Scientist: The target is a bacterial antibiotic biosynthesis monooxygenase: MSEARVSNNKTEFAVIYQWLIKPGKETQFRKAWEGLTLLQMNNRGSRGSRLHKSEQGTWIAYAQWVDKKSWEASCEQKPEDEMWSQLMLDAVEDTWPPTFLAPIADHLMPEQLASQGLTGPHVKH

The starting binder is this nanobody: QVQLVESGGGLVQPGGSLRLSCAASGIDISIAITGWYRQAPGKQRELVARSYVLGSTYYADSVKGRFTISRDNDKSTVYLQMNSLKPEDTAVYYCNILSRSGSPFLFTRSWGQGTQVTVSS

Co-folded model of the target and the binder:
């Protein structure tokens, strides 16, 4: 058994979300989703997320987290922003249960380093 | 555990009115999407009315102008006021609520057991 690795903010947990968006509320949903996602990256252990529109017309987010405990702790706190949370639910027509994932192999190409500045100021302590 | 209990159904003559109630426990309806569906025998369940978190509403074309969805947050109760009832409105009516489930990205849909509305001369 190899020695436990030093933690360096690697992704050990991912979750897939799926929604059907109320017609005409797509921009509202996306903005709320983006606002909440950026707050989770800054404050709660999110390793980022990608929002997709599927060929079936549903929207799917693939969200990466440091670990499942960080995701669970985030779920137990108040929403990161109450207004964004209400706007997001208001835009939803239907929803699916989440899919929880443990990464077991990763060959994704890295994003360009320019994205390090996308969230603004670091989390304050 | 969310529980939804409908009441207020019954037998009514055409042109009459009924008010359905849905008592919700285990959930804060002020921050939920609430709705009413109905299902007549041998037909698919259909959305009748829905009230969204920020106040907008939806009504099926067959009920617009006759039905009104509302809620009383203090009583944790959702209402459907049904006026000018027609035989075609005969169905089991179900309360439905969509709410957050911990995360602002997770939602749960809950259903009541239904209440019968019968409109006949």
């Amino acid at each position: 058994m190899s020695e436990a690795r030093v933690s360096n903010n690697k992704t050990e947990f991912a979750v897939i979300y799926q929604w059907l968006i109320k017609p005409g509320k797509e921009t509202q949903f996306r903005k709320a989703w983006e606002g909440l996602t950026l707050l989770q990256m800054n404050n709660r252990g999110s390793r980022g997320s990608r929002l997709h529109k599927s060929e079936q017309g549903t929207w799917i987010a693939y969200a990466q987290w440091v670990d499942k405990k960080s995701w669970e702790a985030s779920c137990e706190q108040k929403p990161e922003d109450e207004m964004w949370s209400q706007l997001m639910l208001d835009a939803v027509e239907d929803t699916w249960p989440p899919t929880f994932l443990a990464p077991i192999a990763d060959h994704l190409m890295p994003e360009q380093l320019a994205s390090q500045g996308l969230t603004g100021p670091h989390v304050k302590h | 555990q969310v529980q939804l209990v409908e009441s207020g159904g019954g037998l009514v003559q055409p042109g009459g009115s009924l008010r359905l109630s849905c008592a919700a426990s285990g959930i804060d309806i002020s921050i939920a999407i609430t709705g009413w569906y109905r299902q007549a025998p041998g037909k698919q369940r259909e959305l009748v009315a829905r009230s969204y978190v920020l106040g907008s509403t939806y009504y099926a074309d067959s009920v617009k102008g006759r039905f009104t969805i509302s809620r009383d947050n203090d009583k944790s109760t959702v209402y459907l006021q049904m006026n000018s009832l027609k035989p075609e409105d005969t169905a089991v009516y179900y309360c439905n609520i969509l709410s957050r489930s911990g995360s602002p990205f997770l939602f749960t849909r809950s259903w009541g057991q239904g209440t019968q509305v019968t409109v006949s001369s």

Where does it sit?

Colleague: Its CDR3 loop lies against the target's Tyr17, Trp19 and Trp33, while CDR1 and CDR2 meet a helix around the target's Leu89 and Asp90. Numbering is sequential along each chain, not by an antibody scheme. All structures and outcomes here are computed predictions, not measurements.

Scientist: With that as the working design, what about Ile33→Trp, Arg100→Gln and Pro104→Leu?

Colleague: That candidate is predicted to bind far worse. The original residues touch the target's Leu89, Pro79 and Leu36, respectively. The mutant has no reliable placement, so the cause is unclear.

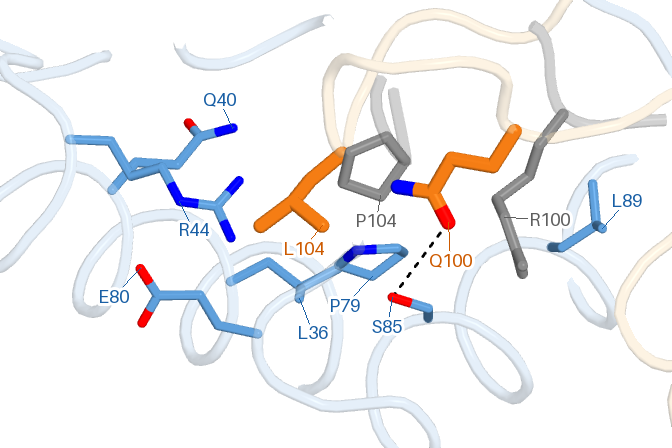
Pro104→Leu and Arg100→Gln near target Leu36 and Pro79, with old side chains gray, new ones orange and target residues blue. Only one of the repeated predictions is pictured each time, with dashes for its possible hydrogen bonds; the discussion ignores those that don't recur across predictions.

Scientist: And Val53→Leu, Phe105→Ser and Phe107→Met?

Colleague: The modelled interaction gets weaker. Serine keeps the target's Tyr17 and Trp19 but loses Trp33, Leu36, Gln40 and Met88, probably leaving a largely hydrophobic pocket underfilled. Leucine also loses a backbone hydrogen bond to target Asp90, and methionine loses target Thr95, so blame may be shared.

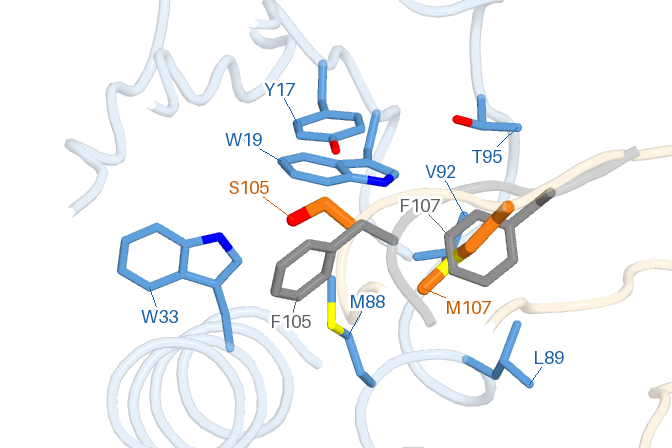
Phe105→Ser and Phe107→Met beside target Tyr17, Trp19 and Met88.

Scientist: What about Arg50→Tyr with Phe105→Trp?

Colleague: The pair is predicted to be strongly deleterious, and no dependable complex emerges. Tyrosine cannot replace arginine's salt bridge to target Glu93, and tryptophan may fit phenylalanine's pocket poorly.

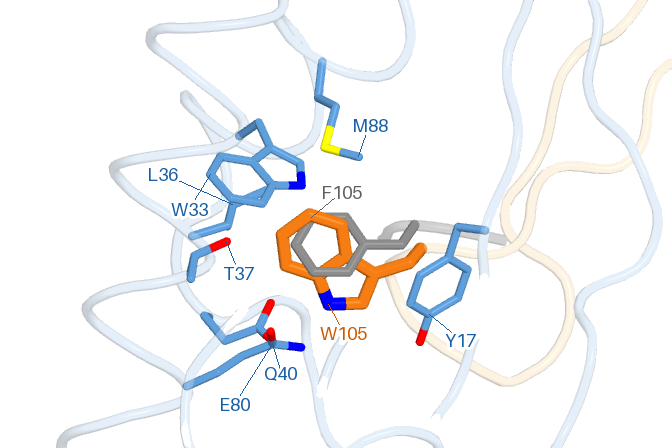
Phe105→Trp among target Tyr17, Trp33 and Leu36.

Scientist: Ala32→Gln, Ser99→Ile and Phe105→Ile?

Colleague: They are predicted to weaken binding greatly, leaving the pose uncertain. The alanine and serine only graze target Leu89, so losing the well-packed ring is a plausible cause, though it is not isolated.

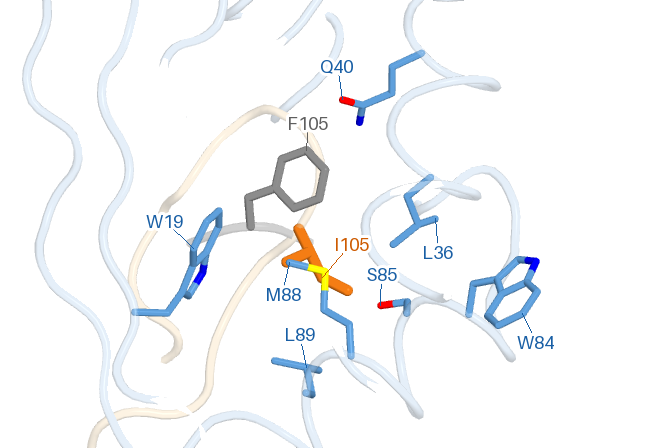
Phe105→Ile near target Trp19, Leu36 and Met88.

Scientist: How do Tyr58→Asp and Leu106→Ile fare?

Colleague: This candidate is predicted to bind better and becomes the working design. Isoleucine keeps leucine's contacts with target Tyr17, Trp71 and Pro98, while binder position 58 has no stable partner before or after. The binder's Val53 and Leu54 gain packing against target Asp90 and Met83, respectively. Neither mutation can be credited alone.

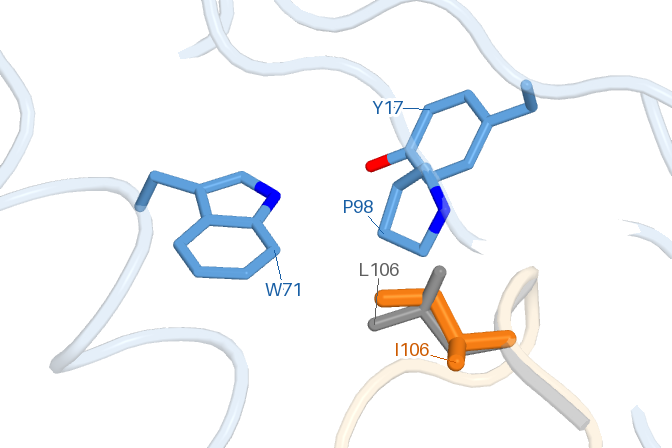
Leu106→Ile against target Tyr17, Trp71 and Pro98.

Scientist: And Phe107→Tyr by itself?

Colleague: It is predicted to be neutral, so phenylalanine stays. Tyrosine still rests against target Trp19, Leu89, Val92 and Thr95, though not Met88, and binder Tyr52 gains a hydrogen bond to target Lys22. The site seems to tolerate a hydroxyl on the ring.

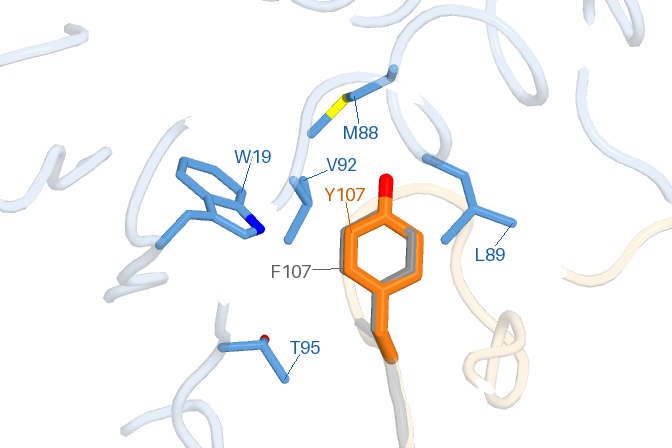
Phe107→Tyr beside target Trp19, Met88 and Val92.

Scientist: What happens with Tyr52→Phe, Thr108→Glu and Arg109→His?

Colleague: The modelled interaction gets stronger, and all three join the working design. Phenylalanine preserves the packing against target Lys22 and Asp90, binder position 108 still has no lasting contact, and histidine gives up a hydrogen bond to the target's Glu93 backbone, merely brushing Asp94. These contacts do not explain the gain.

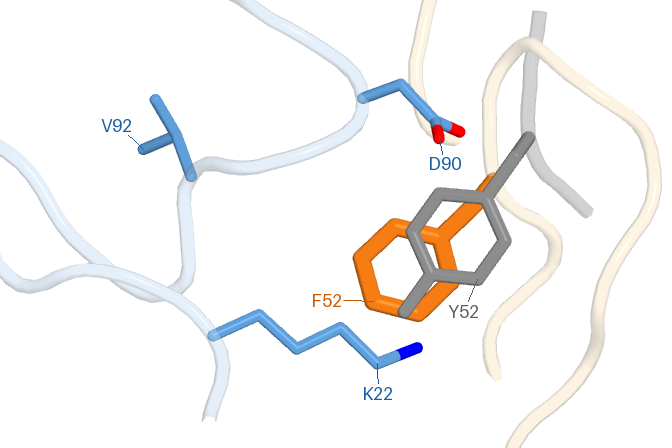
Tyr52→Phe near target Lys22 and Asp90.

Scientist: Gly102→Ile together with Phe107→Asn?

Colleague: Predicted binding is far worse, with no trustworthy pose. Small, polar asparagine probably suits the target's Trp19, Met88, Leu89 and Val92 poorly. Replacing glycine, which only skims target Cys75, could also restrict the loop.

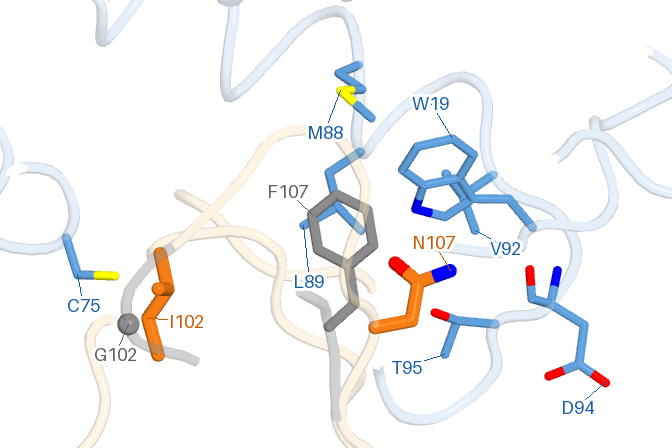
Phe107→Asn and Gly102→Ile laid onto the earlier pose, near target Trp19, Cys75 and Leu89.

Scientist: What about Pro104→Tyr and Phe107→Leu?

Colleague: They are predicted to be highly deleterious. Tyrosine keeps target Leu36 and adds Pro79, but leucine loses the target's Trp19 and Met88. Hydrophobicity may be insufficient without the ring's reach, although losing proline's rigidity could matter too.

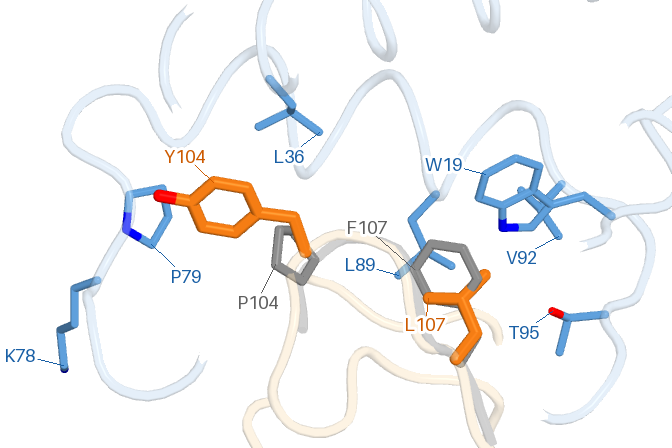
Phe107→Leu and Pro104→Tyr with target Trp19, Leu36 and Pro79.

Scientist: And Arg100→Phe, Pro104→Val and Phe105→Trp?

Colleague: The modelled interaction gets much weaker. Tryptophan hydrogen-bonds to target Gln40 but loses Met88 and Trp19, including the backbone hydrogen bond to the latter, suggesting that the larger ring sits differently. Arginine's hydrogen bond to target Ser85 also goes, while valine retains target Leu36.

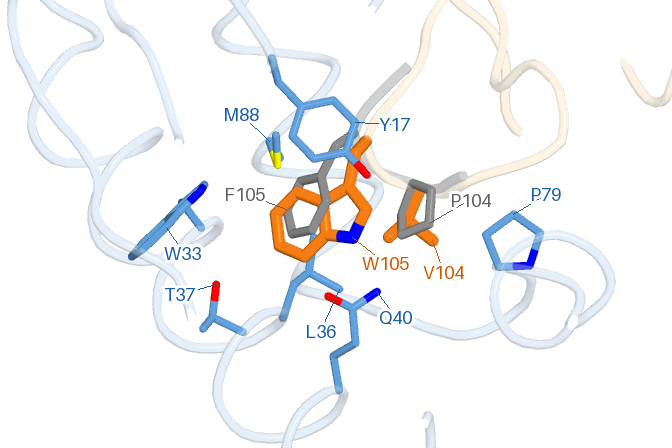
Phe105→Trp and Pro104→Val among target Trp33, Leu36 and Gln40.

Scientist: How about Ala32→Asn with Ile33→Val?

Colleague: That candidate is predicted to bind far worse. Both positions meet target Leu89 much as before, but binder Ile31 loses target Gln86, and binder Val53 loses target Leu89. The mutations may unsettle how the neighbouring residues lie along the helix.

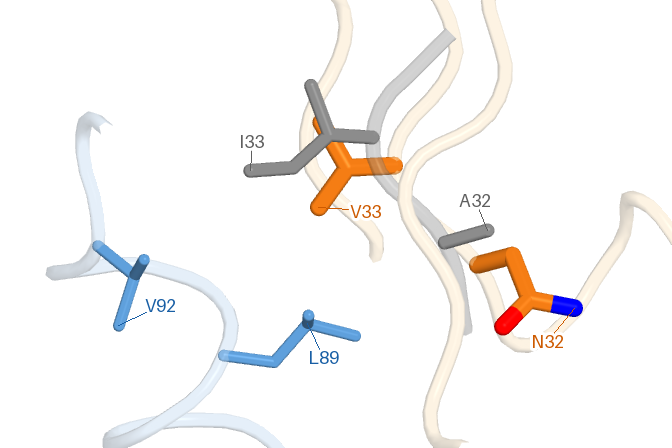
Ile33→Val and Ala32→Asn near target Leu89 and Val92.

Scientist: Ile33→Val, Pro104→Leu and Phe107→Gly?

Colleague: Together they are predicted to weaken binding severely, and the nanobody cannot be placed with confidence. Glycine removes the ring covering the target's Trp19 and Val92, and with proline also gone, CDR3 may become too flexible.

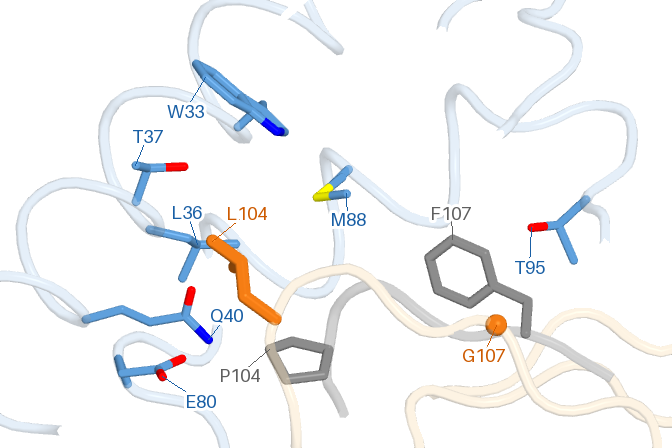
Pro104→Leu and Phe107→Gly with target Leu36, Met88 and Thr95.

Scientist: What do Phe52→Asp, Pro104→Val and Phe107→Tyr do?

Colleague: They are predicted to be deleterious. Aspartate forms a salt bridge with target Lys22 but sits near the like charge of Asp90, and binder Arg50 loses its salt bridge to target Glu93. Tyrosine keeps the ring's contacts and is neutral alone in an earlier design, so suspicion falls on the aspartate or the lost proline.

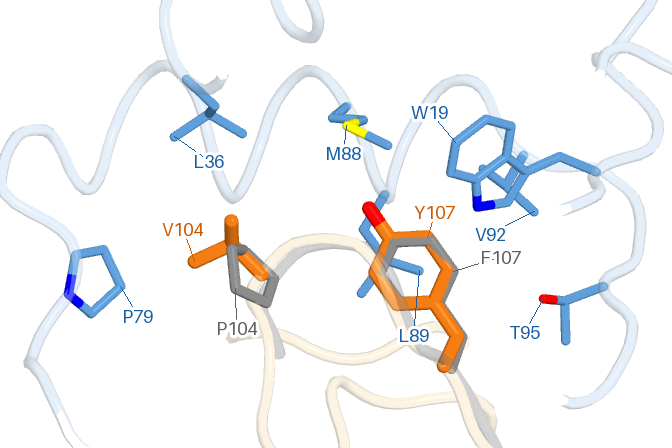
Phe107→Tyr and Pro104→Val beside target Trp19, Leu36 and Pro79.

Scientist: And Phe52→Ile alone?

Colleague: Predicted binding weakens sharply. Isoleucine touches target Asp90 but no longer Lys22. Binder Arg50 loses its salt bridge to target Glu93, and binder Val53 its backbone hydrogen bond to target Asp90. CDR3 gains polar contacts, but they apparently cannot make up for a flat ring that helps seat CDR2.

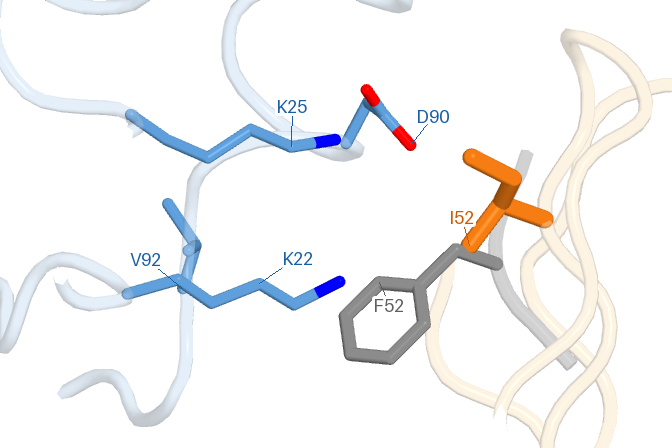
Phe52→Ile near target Lys22 and Asp90.

Scientist: What about Ser56→Asp?

Colleague: This mutation is predicted to be beneficial and enters the working design. Serine hardly reaches target Lys22, whereas aspartate forms a salt bridge with target Lys25, so complementary charge is the likely reason. Binder Arg100 also gains a salt bridge to target Glu82, while binder Phe107 loses target Thr95.

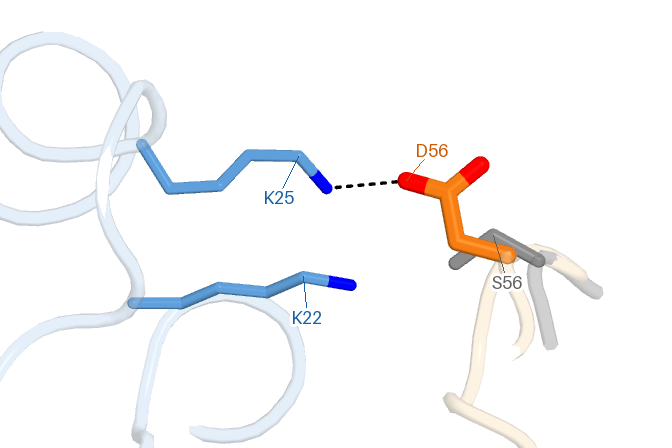
Ser56→Asp beside target Lys22 and Lys25.

Scientist: And Gly102→Ala with Phe107→Asp?

Colleague: The candidate is predicted to bind much worse and has no convincing pose. Burying a charge against the target's Trp19, Met88, Leu89 and Val92 is probably costly, though alanine's share is unknown.

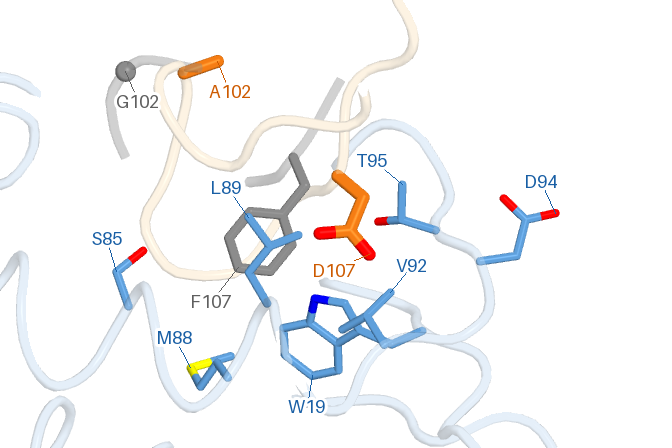
Phe107→Asp and Gly102→Ala laid onto the earlier pose, near target Trp19, Met88 and Val92.

Scientist: Which design comes out best?

Colleague: The one carrying Tyr52→Phe, Ser56→Asp, Tyr58→Asp, Leu106→Ile, Thr108→Glu and Arg109→His. It has a confidently modelled interface and is predicted to bind far better than the start: QVQLVESGGGLVQPGGSLRLSCAASGIDISIAITGWYRQAPGKQRELVARSFVLGDTDYADSVKGRFTISRDNDKSTVYLQMNSLKPEDTAVYYCNILSRSGSPFIFEHSWGQGTQVTVSS

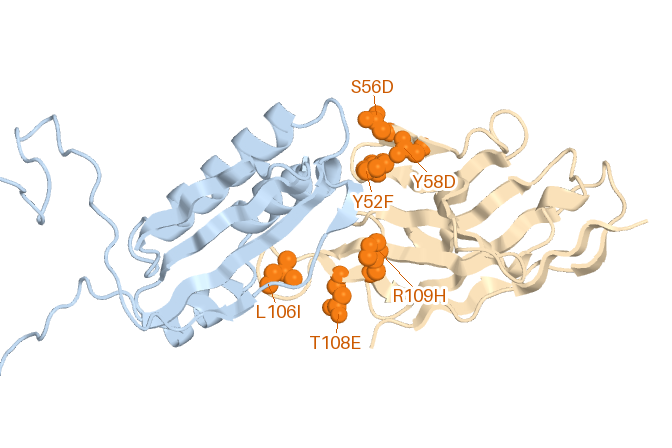
The final complex, with the target pale blue, the binder pale orange and the mutated side chains as orange spheres.

Scientist: So what does this target want from a binder?

Colleague: The predictions favor a hydrophobic CDR3. Binder Phe105 fills the pocket lined by target Tyr17, Trp19 and Trp33, and binder Ile106 meets target Trp71 and Pro98. Position 107 suits phenylalanine or tyrosine, lying across target Trp19, Leu89 and Val92.

Along the helix, they favor keeping binder Ile33 and Val53 against target Leu89, with an aromatic ring at binder position 52. Complementary charges surround it: in the final model, binder Arg50, Asp56 and Asp58 pair with target Glu93, Lys25 and Lys22, respectively, although Asp58 also lies near the like-charged Glu93.

They disfavor isoleucine at binder position 52. On the less direct evidence of combined mutations, they also disfavor aspartate there, a nonaromatic residue at 107, and replacing the binder's Phe105, Pro104 or Ile33.